Changing a minibinder against a DUF4440 protein

The target is a DUF4440 domain-containing protein from Streptosporangiales.

Target sequence: MVRHHRVIERWLSGAADPGEFAVFADAHDPGFELCAPDGRVLGAQDVLAEVRAAHGRAPGLTIDVRDVRVVAEAAGLQVVTYEEWHDGTSGRRATAVLSRGRWLHLQETRLPGGP

Starting binder sequence: SGEEEYLIRKLKKAMKKAGLSKKTQKALLKDLKKIVKDFKKDPKITWNDTKASVKKAVKKHAGGNKKALKAALWYVHVRFLNVIFPQ

The predicted pose of the binder on its target:
């Protein structure tokens, strides 16, 4: 969980070399889907393509993962909830399904906050 | 989308609190939406580039209004992260 977000943080901020993208990519089940707050559903290929193109686009980005809880677990599956905060300014509430440690499904909503 | 409408509503409330007229709020929002369209189309645009564009747009419509700048930066920051780190 925390290591995955440090990989993303390094990638988006530009601290990671291009070869490090494989670490992010390999963390996902081939059937991975992301359900966005706006109702879009993105498959693994779409998410990986968008994140690959975003290498170094956010210099200085920090990602803080808070309140991590395993809320259910069975048969090699874990359901995990957490908060993900960016630059201390905005955050998302997340529910994730991990299959044998790989990301299978992620649903995110916008946390309250802002100006 | 529902999230975008929520973000715009919060931005407008903050701009009103910053003392901007409705006319100025509309003009600034138009420029911020163009900034969002630009970084959606061009993956070479970084957050540093985008911050500079937001500062310029706020200066044009609201001068040195720090509250307006904070609100505009918050809105565009959320929109930028939604693009580079899809939800």
């Amino acid at each position: 969980m925390v290591r995955h977000h440090r990989v993303i943080e390094r990638w988006l901020s530009g601290a990671a070399d291009p070869g490090e993208f494989a670490v992010f990519a390999d963390a996902h089940d081939p059937g991975f889907e992301l359900c966005a707050p706006d109702g879009r559903v993105l498959g693994a290929q779409d998410v990986l393509a968008e994140v690959r193109a975003a290498h170094g686009r956010a210099p200085g980005l920090t990602i803080d993962v808070r309140d991590v809880r395993v809320v259910a677990e069975a048969a090699g599956l874990q359901v995990v909830t957490y908060e993900e905060w960016h630059d201390g300014t905005s955050g998302r509430r997340a529910t994730a399904v991990l299959s044998r440690g790989r990301w299978l499904h992620l649903q995110e909503t916008r946390l309250p906050g802002g100006p | 989308s529902g999230e975008e409408e929520y973000l715009i509503r919060k931005l407008k409330k903050a701009m009103k609190k910053a003392g901007l007229s409705k006319k100025t709020q509309k003009a600034l929002l138009k420029d911020l939406k163009k900034i969002v369209k630009d970084f959606k189309k061009d993956p070479k645009i970084t957050w540093n580039d985008t911050k500079a564009s937001v500062k310029k747009a706020v200066k044009k419509h609201a001068g040195g209004n720090k509250k307006a700048l904070k609100a505009a930066l918050w809105y565009v920051h959320v929109r930028f992260l939604n693009v580079i780190f899809p939800q």

All structures and binding outcomes here are predictions drawn from models of the interface, not measurements.

The first design changes the binder by F39→W + V83→I + I84→S. In helix 2, F39 hydrogen-bonds through its backbone to target R57. In helix 4, V83 grazes the target, while I84 rests against target L12, A54 and R57. The combination is expected to reduce affinity sharply. W39 leans on R57, I83 meets target E50, and S84 bonds to target R92 and E108. Losing the nonpolar bulk at position 84 may be costly, but the effects cannot be separated.

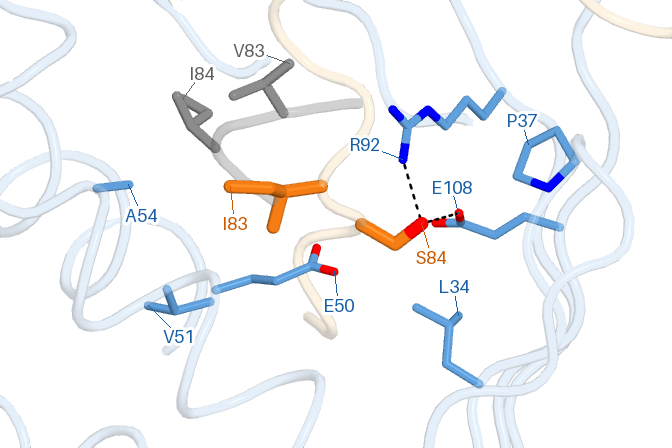
I84→S + V83→I near target E50, A54, R92 and E108, with the old binder overlaid on the new pose, old side chains gray, new ones orange and target residues blue. Here and below, any dashes link polar atoms that lie close in one sampled model; the discussion ignores those that don't recur across predictions.

Next, F39→H alone alters the residue whose backbone binds target R57. This is computed to be strongly unfavorable. The model finds no reliable binding arrangement, so there are no contacts to explain why.

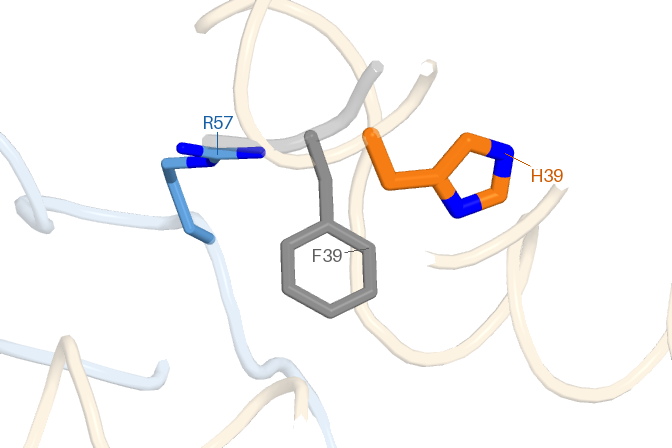
F39→H beside target R57.

In helix 1, A14→R replaces an alanine lying against P115, at the tip of the target's C-terminal tail. The change is expected to reduce affinity. The arginine only brushes target G113 and G114, and binder W74 loses contact with G114. A small side chain probably lets the tail settle closer.

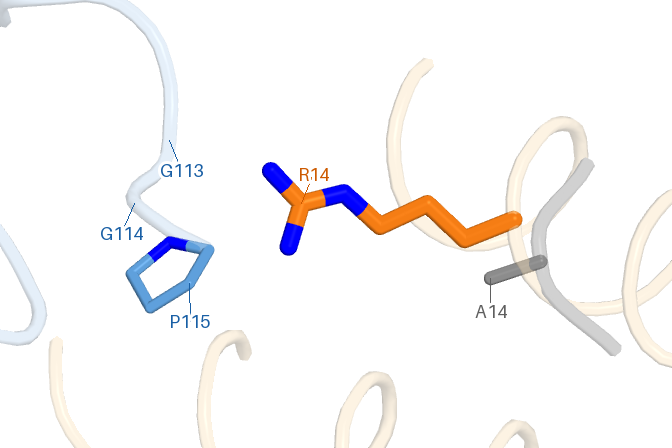
A14→R near target G113, G114 and P115.

Another design combines P43→R + V78→A + F85→V. The loop residue P43 bonds to target R57 through its backbone, and V78 in helix 4 makes little contact. F85, in the binder's closing loop, sits among target I8, L12, I63 and E84. The set is computed to be unfavorable. R43 reaches target A53, and V85 touches target L12 and H86 but leaves I8, I63 and E84. Valine may give up packing without supplying hydrogen bonds in exchange, though the other changes could contribute.

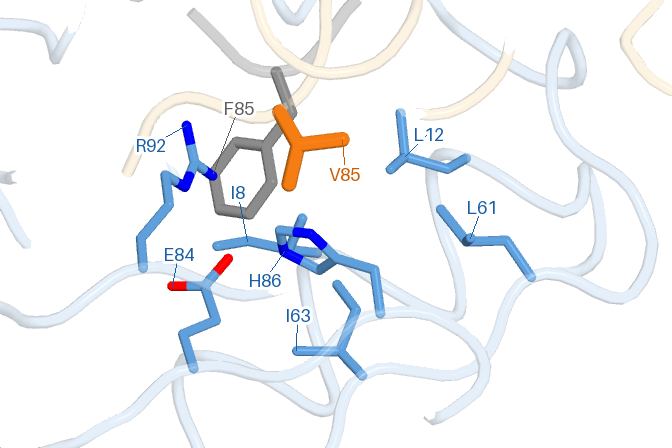
F85→V among target I8, L12, I63, E84 and H86.

F39→E puts an acid at the position whose backbone binds target R57. Predicted affinity is essentially unchanged. The backbone bond persists and no salt bridge appears, suggesting that this contact needs no aromatic ring.

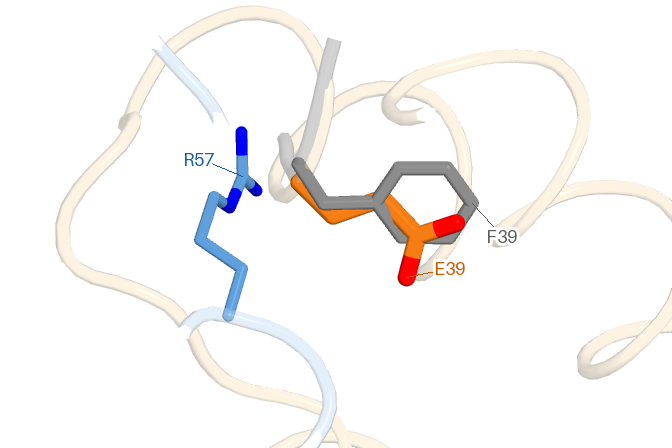
F39→E beside target R57.

In E3→D + P43→A + N82→E, the helix 1 residue E3 starts out touching target P37 and forming a salt bridge with target R110. N82 in helix 4 also bonds to R110, and the P43 backbone to target R57. The result is computed to be neutral. D3 keeps the salt bridge and A43 the backbone bond, which may explain the tolerance, although E82 finds no lasting partner.

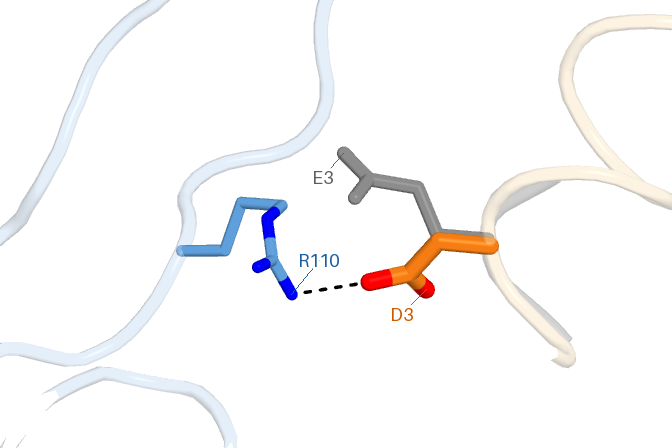
E3→D beside target R110, with the old binder overlaid on the new pose.

F39→A + L81→F + Q87→L involves the backbone contact with target R57, a helix 4 leucine against target H86, and the terminal glutamine, whose backbone binds target R92. Little change in affinity is expected. F81 meets target A58 and L61, while L87 reaches a nonpolar pocket of target F24, F32, L34 and V47. Losses elsewhere, including binder I84 against target L12, may offset these gains.

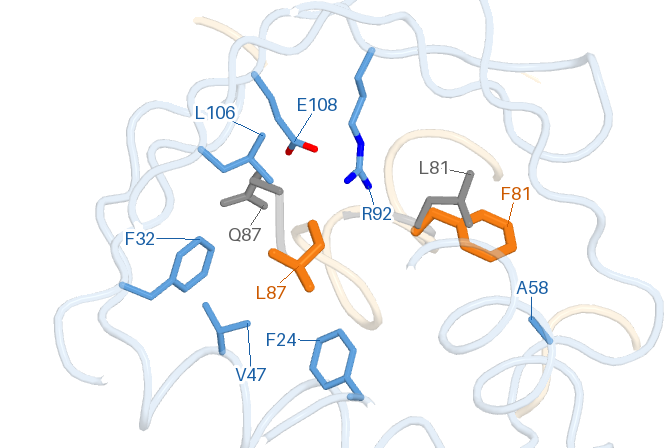
Q87→L + L81→F near target F24, F32, V47 and A58, with the old binder overlaid on the new pose.

E3→V + W74→Q + H77→N replaces the acid paired with target R110 and two helix 4 residues: W74, against target G114 and P115, and H77, which touches target H86 and bonds to D87. A large reduction in affinity is expected. No dependable complex emerges, perhaps because several supports disappear together.

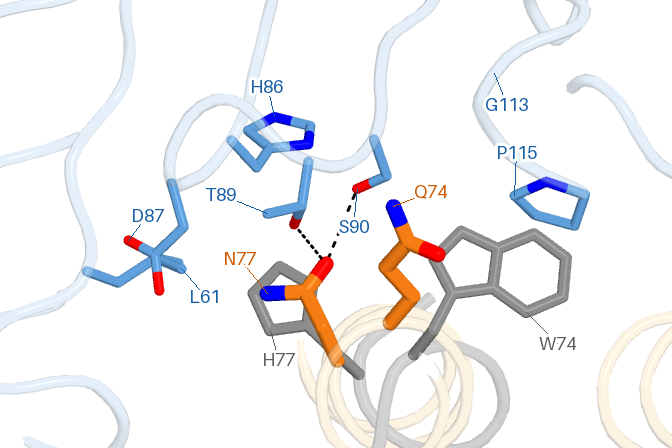
W74→Q + H77→N near target H86, D87, G113 and P115.

K10→R changes a helix 1 lysine that just skims target G113, G114 and P115. It is expected to enhance affinity, and this becomes the best design so far, replacing the starting binder. R10 lies against target P112 and bonds to the backbones of G113 and G114. Its guanidinium group, with several hydrogen-bond donors, plausibly suits the exposed backbone of this glycine-rich tail.

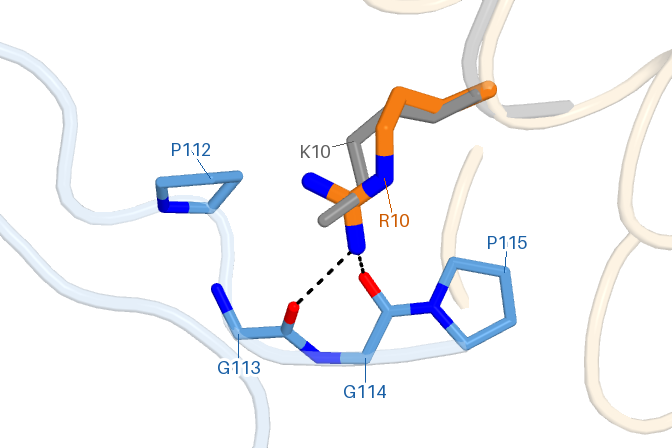
K10→R beside target P112, G113, G114 and P115.

On that background, W74→Y replaces a tryptophan that now bonds to the backbones of target P112 and G114 and rests on G114 and P115. The substitution is computed to be unfavorable. Y74 touches target S90 and bonds to G113 instead, while binder R10, A14 and A71 lose contacts with the tail. In this setting, tryptophan seems to position the tail better.

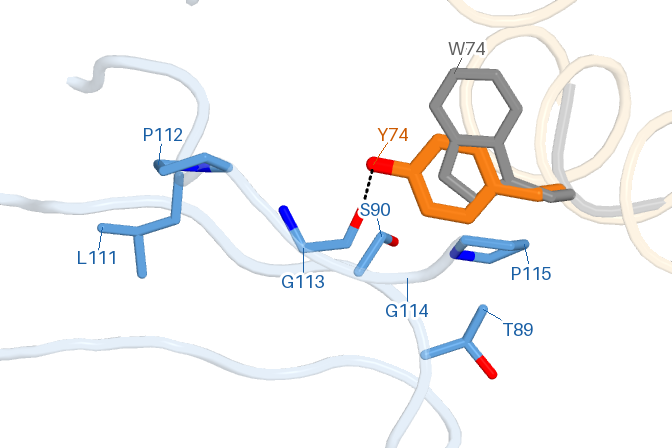
W74→Y near target S90 and P112 through P115.

I84→V trims a methyl group from the side chain against target L12, A54 and R57. Affinity is expected to fall. Valine hardly reaches its neighbors and the binder shifts, suggesting that isoleucine's extra length helps seat it.

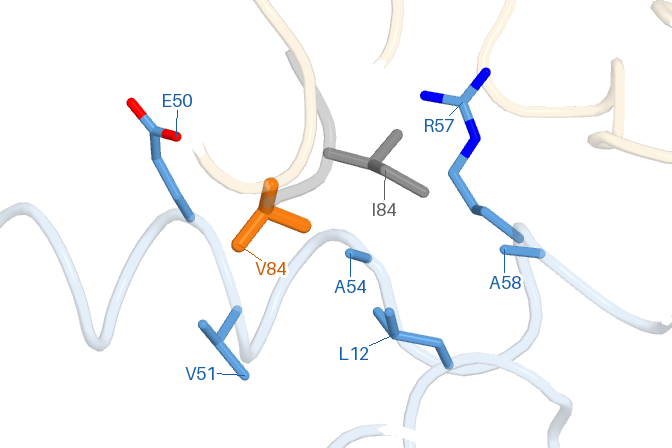
I84→V near target L12, A54 and R57.

W74→F removes the ring nitrogen from the residue bonded to target P112 and G114. This is expected to reduce affinity. Phenylalanine still lies along the tail but forms no hydrogen bond, and binder R10, A14 and A71 again lose contacts. Aromatic packing alone appears insufficient.

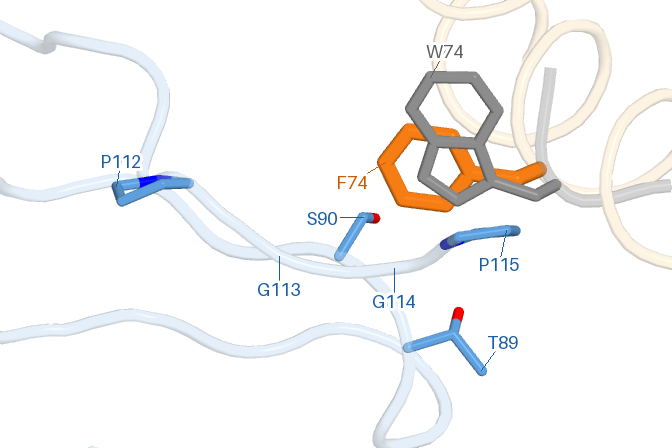
W74→F near target S90 and P112 through P115.

P43→W enlarges the loop residue whose backbone binds target R57. The computed effect is strongly unfavorable. That bond survives, yet binder R10 and W74 lose some of their hold on the target's tail. The local contacts do not explain so large a penalty.

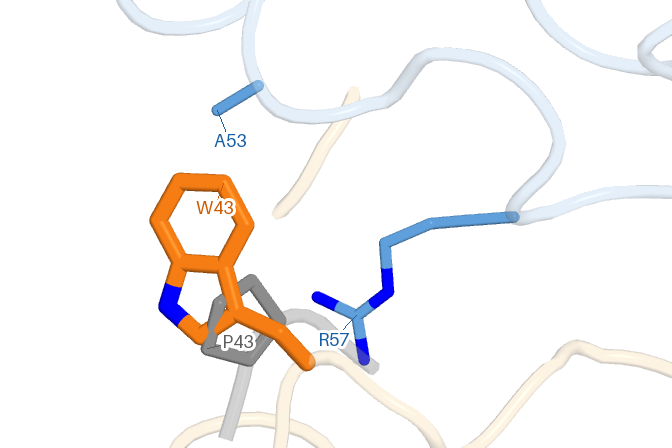
P43→W near target A53 and R57.

R10→A removes the side chain that touches target P112 and bonds to G113 and G114. It is expected to reduce affinity. Alanine only grazes target P115, and the tail's bonds to binder W74 vanish too, so the two binder residues probably hold the tail cooperatively.

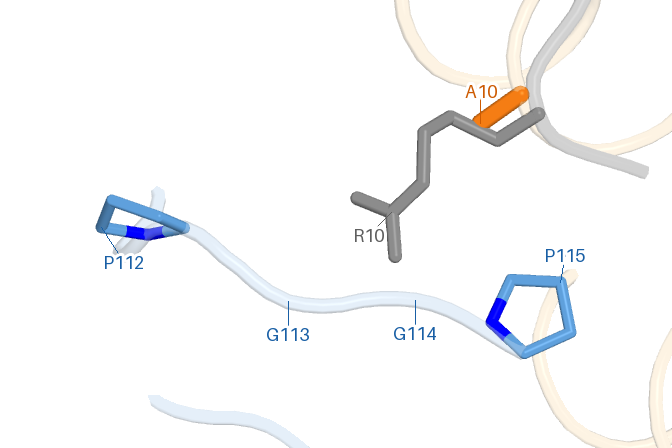
R10→A beside target P112 through P115.

R10→K + W74→Y + Q87→Y changes both residues bonded to the target's tail, along with the terminal glutamine, now against target L34 and E108. The combination is computed to be favorable, and all three changes are carried forward. K10 and Y74 both bond to the tail's backbone. Y87 fills the pocket lined by target I8, F24, F32, V47, W103 and L106, and bonds to target H4 and H28. Tyrosine suits a nonpolar cavity containing histidines, offering both a ring and a hydroxyl. Since K10 and Y74 each fared worse separately, Y87 is the likeliest source of the gain, though it is not tested alone.

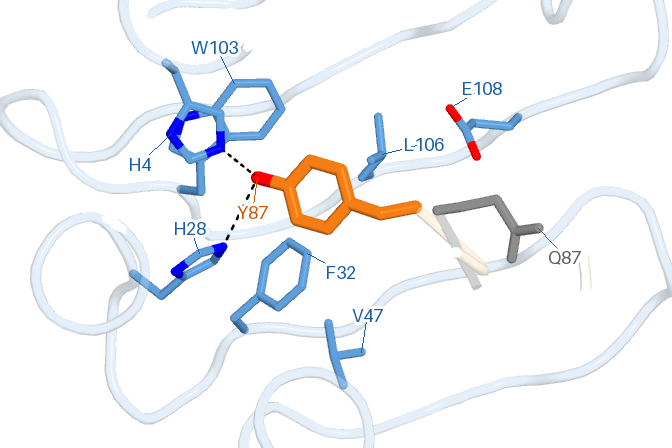
Q87→Y among target H4, H28, F32, V47, W103 and L106.

F85→N puts a small amide in place of the ring among target I8, L12, I63 and E84. The change is expected to enhance affinity and joins the best design so far. N85 retains contact with L12 and bonds to target E84 and H86, while binder I84 gains packing against target L12 and A54. Satisfying these polar groups apparently outweighs the lost ring contacts.

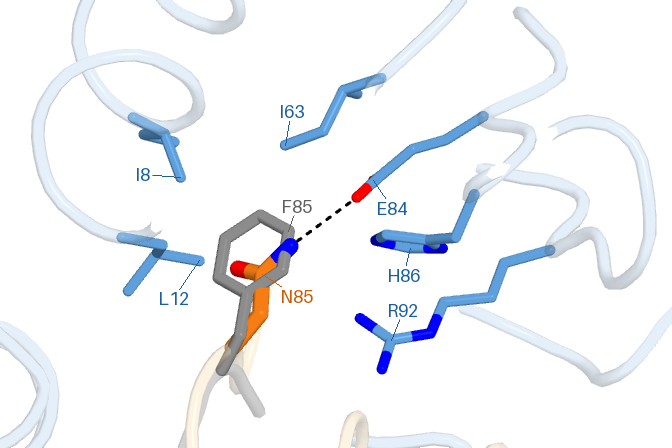
F85→N among target L12, E84, H86 and R92.

N85→A removes the amide bonded to target E84 and H86. This is computed to be unfavorable, so N85 stays. Alanine keeps only the backbone bond to target R92, suggesting that asparagine's advantage comes from its hydrogen bonding and fit, not simply its small size.

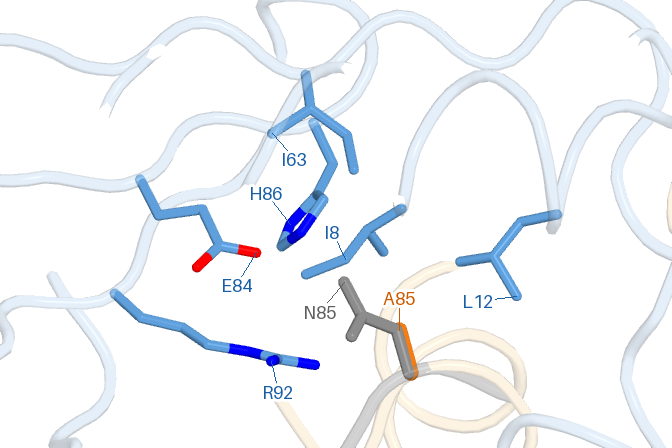
N85→A among target L12, E84, H86 and R92.

The best design overall carries W74→Y + F85→N + Q87→Y, with lysine restored at position 10. Its modeled interface is confident, and its expected affinity is far above that of the start.

Final binder sequence: SGEEEYLIRKLKKAMKKAGLSKKTQKALLKDLKKIVKDFKKDPKITWNDTKASVKKAVKKHAGGNKKALKAALYYVHVRFLNVINPY

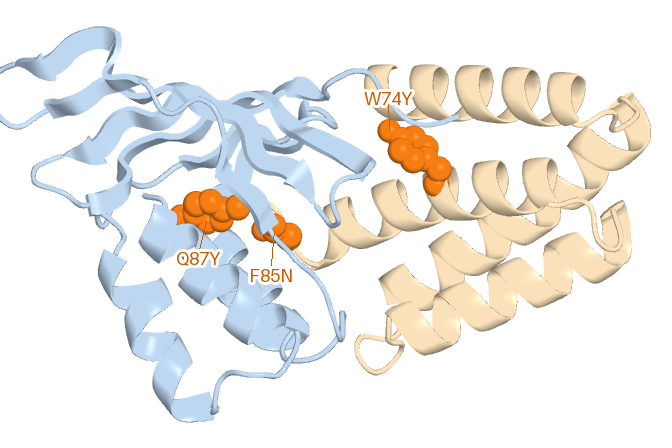
The final complex, with the target pale blue, the binder pale orange and side chains differing from the start as orange spheres.

The predictions favor a binder whose C-terminal end matches the target's mixed pocket: isoleucine at 84 against target L12 and A54, asparagine at 85 for target E84 and H86, and tyrosine at 87 for the nonpolar cavity and target H4 and H28. Around this core, they favor a long basic residue at 10 and a hydrogen-bonding aromatic at 74 for the target's tail, with tryptophan preferred alongside R10. The better designs also retain an acid at 3 for target R110, H77 for target D87, and backbone bonds from 39 through 47 to target R57. The models argue against shortening 84, stripping the amide from 85, or introducing arginine at 14, histidine at 39 or tryptophan at 43.